Biochemist: The target is a methylated-DNA-[protein]-cysteine S-methyltransferase DNA binding domain-containing protein from leotiomyceta.

Target sequence: MPRSDEAQAFFHAVYSAVQEIPHGKVTTYGHIAMLVGTPQRPRQVGVCLKHLPADPSQPFNHENVPWQRVINSKGQISPRIPLTS

Starting minibinder: SPPIAHMDENGKITFGGKTPADYLKEKGKKLGVPPVVVLALFAGDDDDDDDDDDDEAAKAKKNLTPENIAQMKRFTKTKEFQSFLDAIAKAIQ

In silico complex, binder last:
């Protein structure tokens, strides 16, 4: 459970930015990283999406954050994002 | 004319046989956008794998200047970048 306000703020910024991707559109991890003010850290965007909660009672969860609209450098959607373990 | 992206059965996207990163580097070059800017937009989840980390994309991310970041912001507004993303979106659907 993260205790850092900075880490929570970054998770929130990433999830909010991904939520703004319109239906039928996609973007890249690097573009999201730029939008949230960390253009050097697209890996951290990927980490955020891998930790996206499945629990629908959470404010950001895999049902309300369209993780499938974010693609990697190979043009693929990460196959692990929907699974939180 | 809009580009056409192709998706194989494994979900891999190509543009006329090129990777999305290579395709976009070509488009950026024609617009005078440095490869470092294009590669920074494509830093992916390859830190997830134990792949070699000495590739140009990882190096480019470390060396972004304020000018490169301004170039990124302008490039993401171009029809070239937006059409590229739209082509991928259509191939996924």
């Amino acid at each position: 459970m993260p205790r850092s306000d900075e880490a929570q703020a970054f998770f929130h910024a990433v999830y909010s930015a991904v939520q703004e991707i319109p239906h039928g559109k996609v973007t890249t991890y690097g573009h999201i990283a730029m939008l949230v003010g960390t253009p050097q850290r697209p890996r951290q965007v990927g980490v955020c999406l891998k930790h996206l909660p499945a629990d629908p009672s959470q404010p950001f969860n895999h049902e309300n954050v369209p993780w499938q609209r974010v693609i990697n450098s190979k043009g693929q959607i990460s196959p692990r994002i929907p699974l939180t373990s | 004319s809009p580009p056409i992206a192709h998706m194989d059965e494994n979900g891999k996207i190509t543009f006329g046989g090129k990777t999305p990163a290579d395709y976009l580097k070509e488009k950026g070059k024609k617009l005078g956008v440095p490869p470092v800017v294009v590669l920074a937009l494509f830093a992916g989840d390859d830190d997830d794998d134990d792949d070699d980390d000495d590739d140009e994309a990882a190096k480019a991310k470390k060396n972004l200047t304020p000018e490169n970041i301004a170039q990124m912001k302008r490039f993401t507004k171009t029809k070239e970048f937006q059409s590229f993303l739209d082509a991928i979106a259509k191939a996924i659907q």

Structural biologist: All the structures and binding effects we discuss are predicted by computation, not measured in a laboratory.

Biochemist: What does the first trial show, with glutamate in place of the binder's Lys73?

Structural biologist: The change is predicted to be neutral. Either side chain rests against the target's Met34, so charge seems to matter little here. Lysine stays.

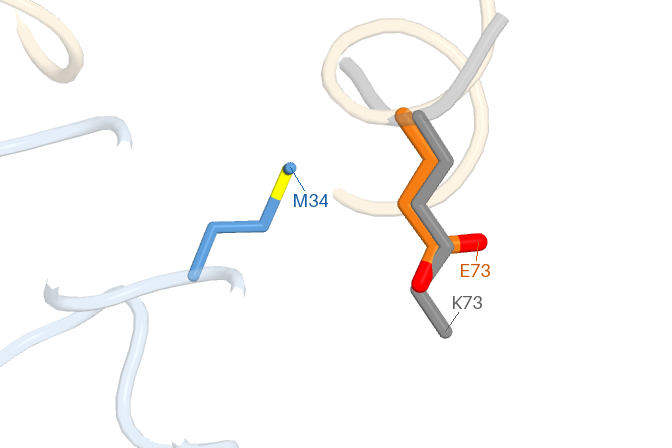
Glutamate (orange) in place of binder Lys73 (gray), with the target's Met34 in blue. These views use one predicted model apiece and draw its polar contacts as dashes; the text follows the consensus of the predictions, so the two can differ.

Biochemist: And aspartate in place of the binder's Lys61?

Structural biologist: Predicted affinity holds about level. The residue trades contact with the target's Pro42 for contact with nearby Gln40, and the starting design remains the best design so far.

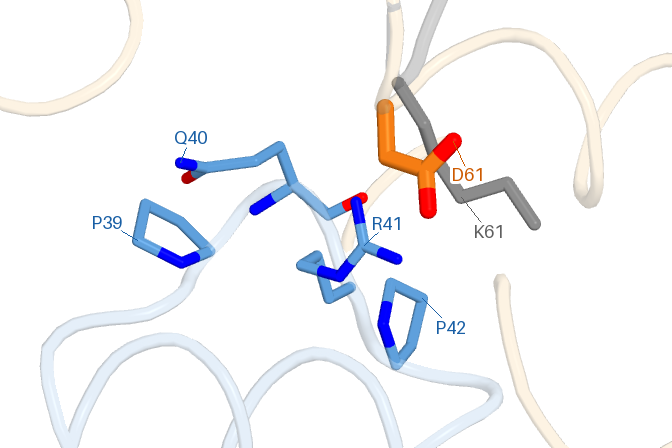
Aspartate in place of binder Lys61, with target residues Pro39 through Pro42.

Biochemist: What about glutamate in place of the binder's Asp86?

Structural biologist: That is predicted to be deleterious. Asp86 forms a salt bridge with the target's Lys25, whereas glutamate finds no lasting partner, and the binder's Ala89 loses touch with that lysine too. The charge is unchanged, so the extra length probably spoils the geometry.

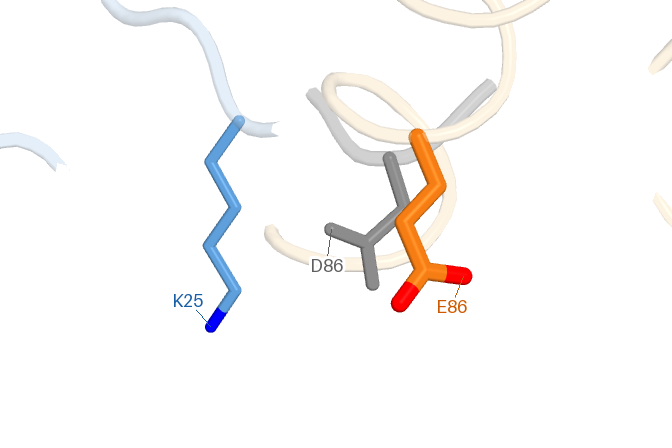
Glutamate in place of binder Asp86, with target Lys25.

Biochemist: How does alanine in place of the binder's Lys61 fare?

Structural biologist: Predicted affinity rises, making this the best design so far. Lysine touches the target's Pro42, while alanine touches both Pro42 and Gln40. The binder's Leu64 also gains a backbone hydrogen bond to that glutamine. A small nonpolar side chain may let the binder settle closer to this target loop.

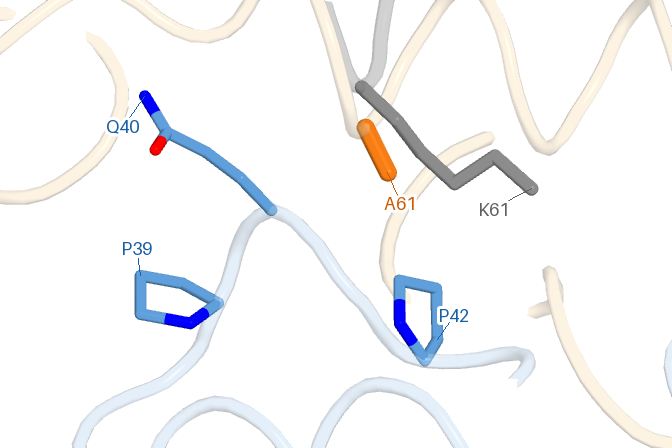
Alanine in place of binder Lys61, with target Pro39, Gln40 and Pro42.

Biochemist: Suppose that binder takes phenylalanine in place of Leu41, histidine in place of Phe42 and serine in place of Ala61?

Structural biologist: The combination is computed to be unfavorable. Position 41 keeps its contacts with the target's Thr28, Gly30 and His31, but position 42 loses target Thr28 and position 61 loses target Gln40. The hydrogen bond from binder Leu64 disappears, as does binder Asp45's contact with target Tyr29. No single change can be blamed.

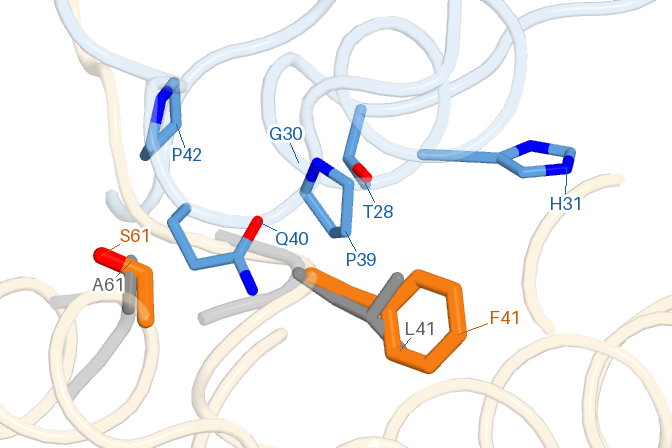
Phenylalanine in place of binder Leu41 and serine in place of Ala61, with target residues including Thr28, His31 and Gln40.

Biochemist: What if the binder has leucine in place of Met7, lysine in place of Ala61 and aspartate in place of Asn68?

Structural biologist: Predicted affinity falls. Leucine loses methionine's contact with target Ile77, and position 68 has no stable contact either way. Lysine only grazes target Gln40 and Pro42, and binder Leu64 again loses its hydrogen bond. That fits a preference for alanine at 61, though the other changes may contribute.

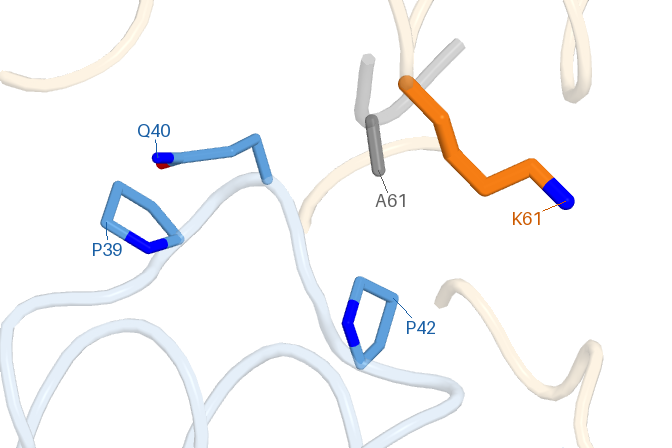
Lysine in place of binder Ala61, with target Pro39, Gln40 and Pro42.

Biochemist: And tryptophan in place of the binder's Asp55?

Structural biologist: It makes little computed difference and is not kept. Neither residue engages the target consistently from this loop position, so the large ring apparently has nothing to bury itself against.

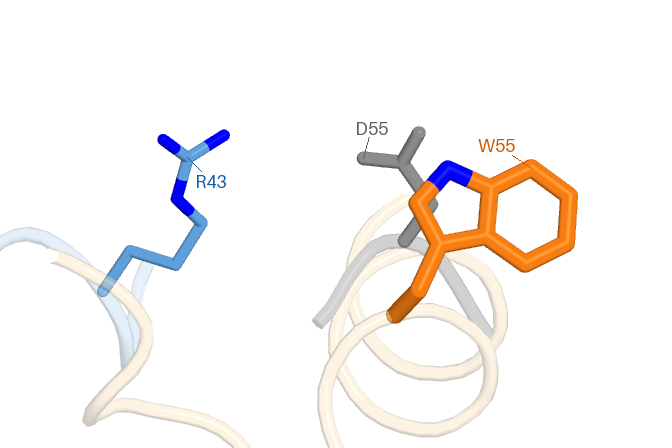
Tryptophan in place of binder Asp55, with target Arg43.

Biochemist: How about glycine in place of Asp45, phenylalanine in place of Ile69 and isoleucine in place of Leu85 in the binder?

Structural biologist: That design is inferior by the score. Glycine merely brushes target Tyr29, which aspartate lies against, and isoleucine keeps target Val26 but loses Thr27. Binder Pro20 leaves target Gly75, and binder Leu64 loses its hydrogen bond. Phenylalanine adds contact with target Met34, and binder Ile13 gains a backbone hydrogen bond to target Lys74, but these apparently do not compensate. The three effects cannot be separated.

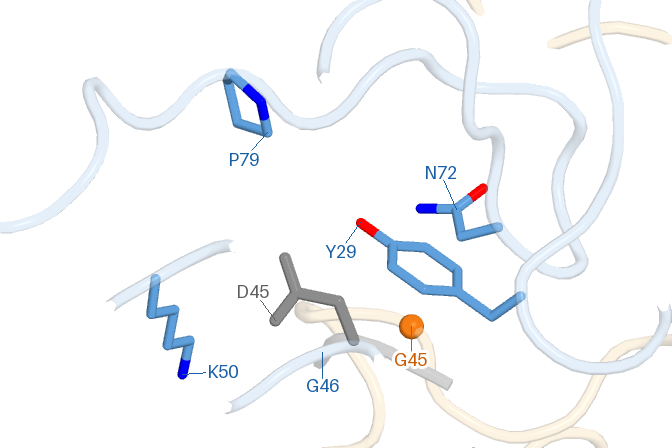
Glycine in place of binder Asp45, with target residues including Tyr29 and Asn72.

Biochemist: What comes of serine in place of Leu41, tryptophan in place of Asp54 and threonine in place of Leu64 in the binder?

Structural biologist: Predicted affinity falls sharply, and no reliable bound arrangement emerges. In the best design so far, Leu41 meets the target's Thr28, Gly30 and His31, Leu64 meets its Pro39 and Gln40, and Asp54 has no regular partner. Making two interface leucines smaller and polar is a plausible cause, though neither change is isolated.

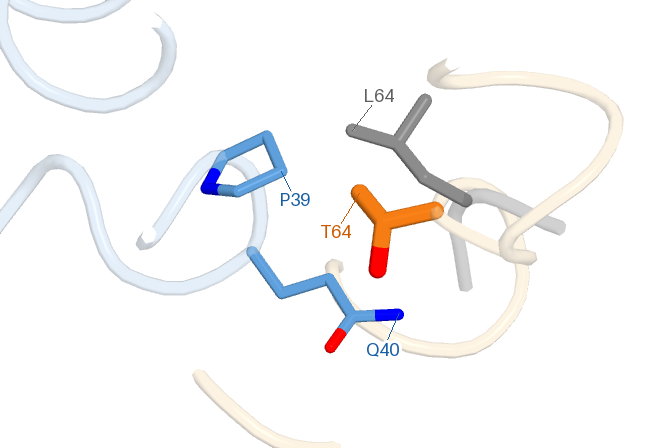
Threonine in place of binder Leu64, overlaid on the earlier design's pose, with target Pro39 and Gln40.

Biochemist: And glutamate in place of the binder's Asp47?

Structural biologist: This is predicted to be neutral, so aspartate stays. Aspartate hardly reaches the target's Lys50, while glutamate forms salt bridges with both Lys50 and Arg80. The contacts do not explain why no gain follows.

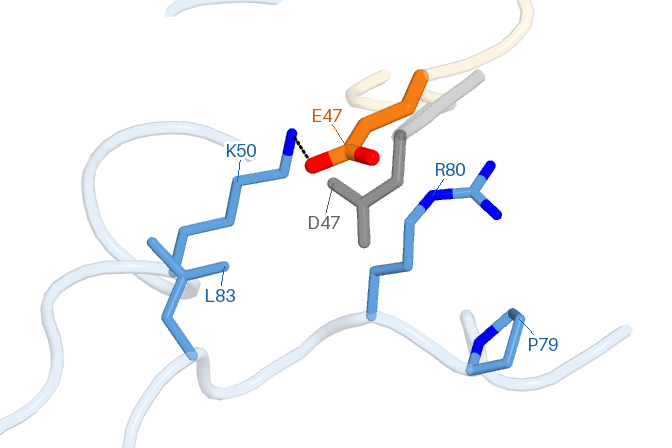
Glutamate in place of binder Asp47, with target residues including Lys50 and Arg80.

Biochemist: What does arginine in place of the binder's Leu41 do?

Structural biologist: It is predicted to diminish binding greatly, leaving the binder's placement uncertain. Leucine sits against target His31 while making backbone hydrogen bonds to target Thr28 and Gly30. A long, charged side chain probably fits poorly where the two chains approach so closely.

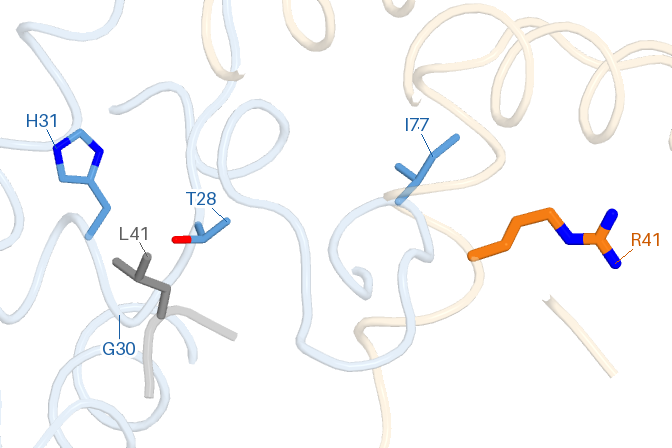
Arginine in place of binder Leu41, overlaid on the earlier design's pose, with target Thr28, Gly30, His31 and Ile77.

Biochemist: And methionine in place of the binder's Phe81?

Structural biologist: That is computed to be strongly unfavorable. Phenylalanine lies against the target's His31, and with methionine there is no trustworthy complex to inspect. Methionine is hydrophobic too, so the ring's shape may matter, either for that contact or for the binder's own fold.

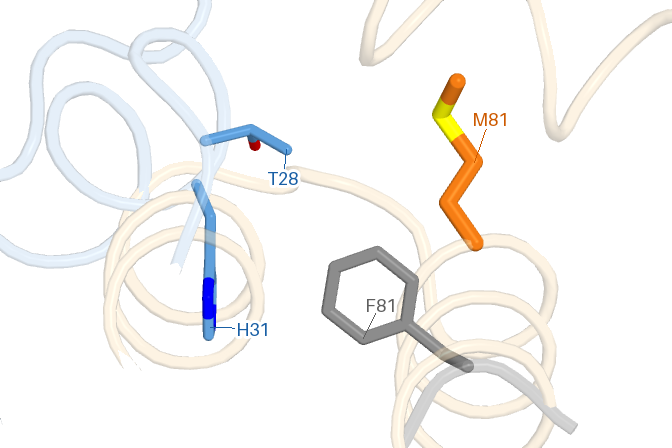
Methionine in place of binder Phe81, overlaid on the earlier design's pose, with target Thr28 and His31.

Biochemist: How does glutamate in place of the binder's Ala89 turn out?

Structural biologist: It is predicted to be deleterious. Alanine touches the target's Lys25 and Val26, while glutamate touches Gly24 and Lys25 without forming a salt bridge. Losing the nonpolar contact with valine may be the cost.

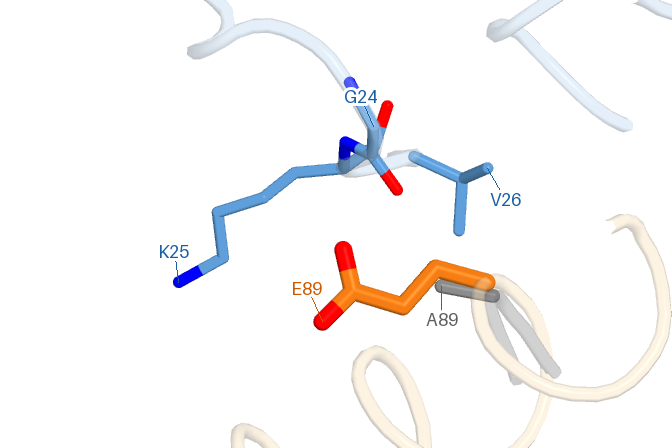
Glutamate in place of binder Ala89, with target Gly24, Lys25 and Val26.

Biochemist: What about threonine in place of the binder's Phe81?

Structural biologist: Predicted affinity falls steeply, and the binder cannot be placed with confidence. Small, polar threonine is unlikely to cover target His31 as phenylalanine does. Taken with the methionine result, this suggests a need for the aromatic ring.

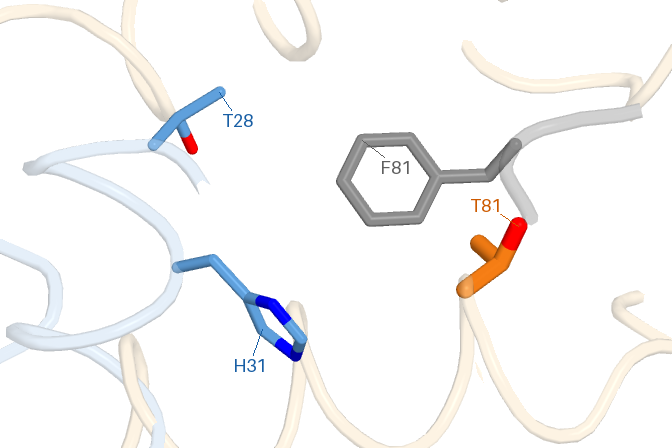
Threonine in place of binder Phe81, overlaid on the earlier design's pose, with target Thr28 and His31.

Biochemist: And leucine in place of the binder's Phe42?

Structural biologist: This is predicted to boost binding, and it joins Ala61 in the best design so far. Leucine keeps the contact with target Ser73 and adds a hydrogen bond between their backbones, perhaps because a smaller side chain allows a closer approach. The gain comes although position 42 loses target Thr28 and binder Asp45 loses target Tyr29.

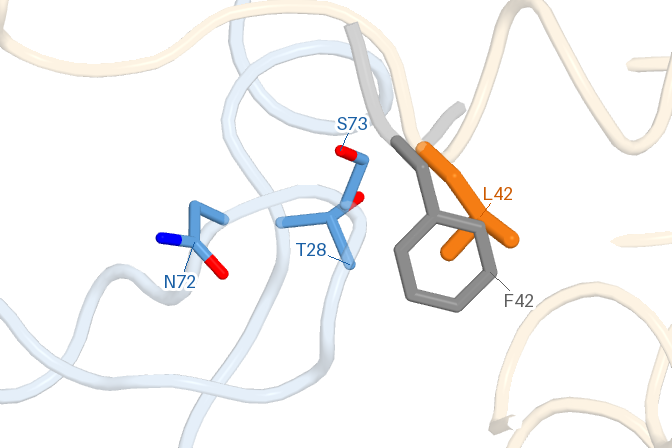
Leucine in place of binder Phe42, with target Thr28, Asn72 and Ser73.

Biochemist: What happens with isoleucine in place of the binder's Ala21?

Structural biologist: Predicted affinity is about unchanged, so the change is not adopted. Unlike alanine, isoleucine reaches target Ser73, and binder Leu42 picks up target Thr28, but added contact does not guarantee a computed benefit.

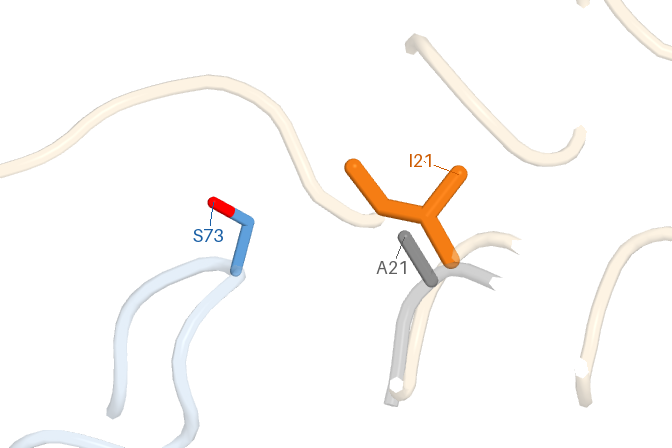
Isoleucine in place of binder Ala21, with target Ser73.

Biochemist: And a binder with isoleucine in place of Ala21, arginine in place of Asp47 and asparagine in place of Asp49?

Structural biologist: Together they are predicted to be beneficial, and all three are kept. None of the old residues holds a stable contact. Now Ile21 touches target Ser73 and Arg47 lies against target Pro79, while Asn49 stays unengaged. Binder Asp45 gains a hydrogen bond to target Asn72, and binder Asp48 a salt bridge to target Arg80. Since isoleucine alone is neutral, the loop changes probably contribute, perhaps by easing repulsion among the binder's crowded aspartates, but neither is isolated.

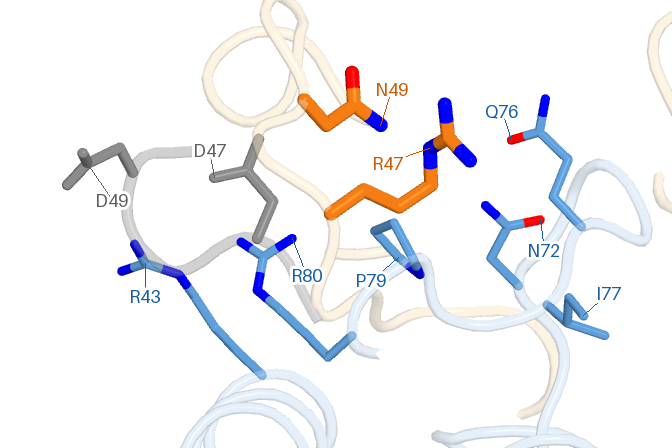
Arginine in place of binder Asp47 and asparagine in place of Asp49, with target residues including Asn72, Pro79 and Arg80.

Biochemist: Which design is best overall?

Structural biologist: That one, which is far superior to the start by the score. It carries Ile21, Leu42, Arg47, Asn49 and Ala61, and its interface is predicted with confidence.

Final sequence: SPPIAHMDENGKITFGGKTPIDYLKEKGKKLGVPPVVVLALLAGDDRDNDDDDDDEAAKAAKNLTPENIAQMKRFTKTKEFQSFLDAIAKAIQ

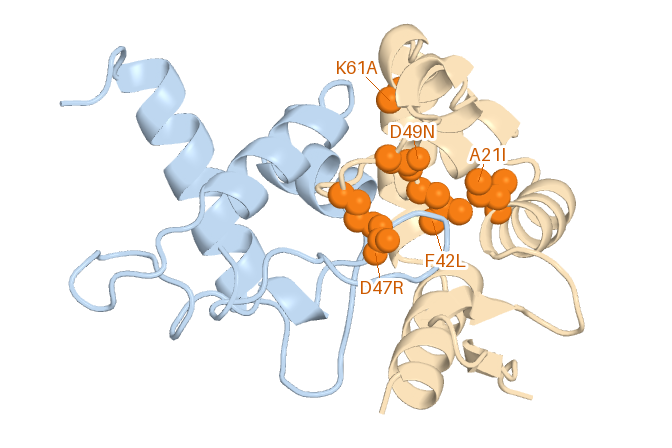
The final complex, with the target pale blue, the binder pale orange and the side chains that differ from the start as orange spheres.

Biochemist: So what does this target want from a binder?

Structural biologist: The predictions favor a hydrophobic center, with binder Leu41 and aromatic Phe81 against target His31, and backbone hydrogen bonds to target Thr28 and Gly30. Around it they favor compact nonpolar side chains: binder Leu42 at target Ser73, binder Ala61 at target Gln40 and Pro42, and binder Ala89 at target Val26. The binder's Leu64 and Leu85 add nonpolar contact, though neither is tested alone.

Among polar contacts, they favor the short binder Asp86 opposite target Lys25, and a somewhat less acidic binder loop that retains Asp45, Asp46 and Asp48 to meet the target's Asn72, Tyr29, Ser78, Lys50 and Arg80. On the binder, they argue against arginine at 41, methionine or threonine at 81, and glutamate at 86 or 89.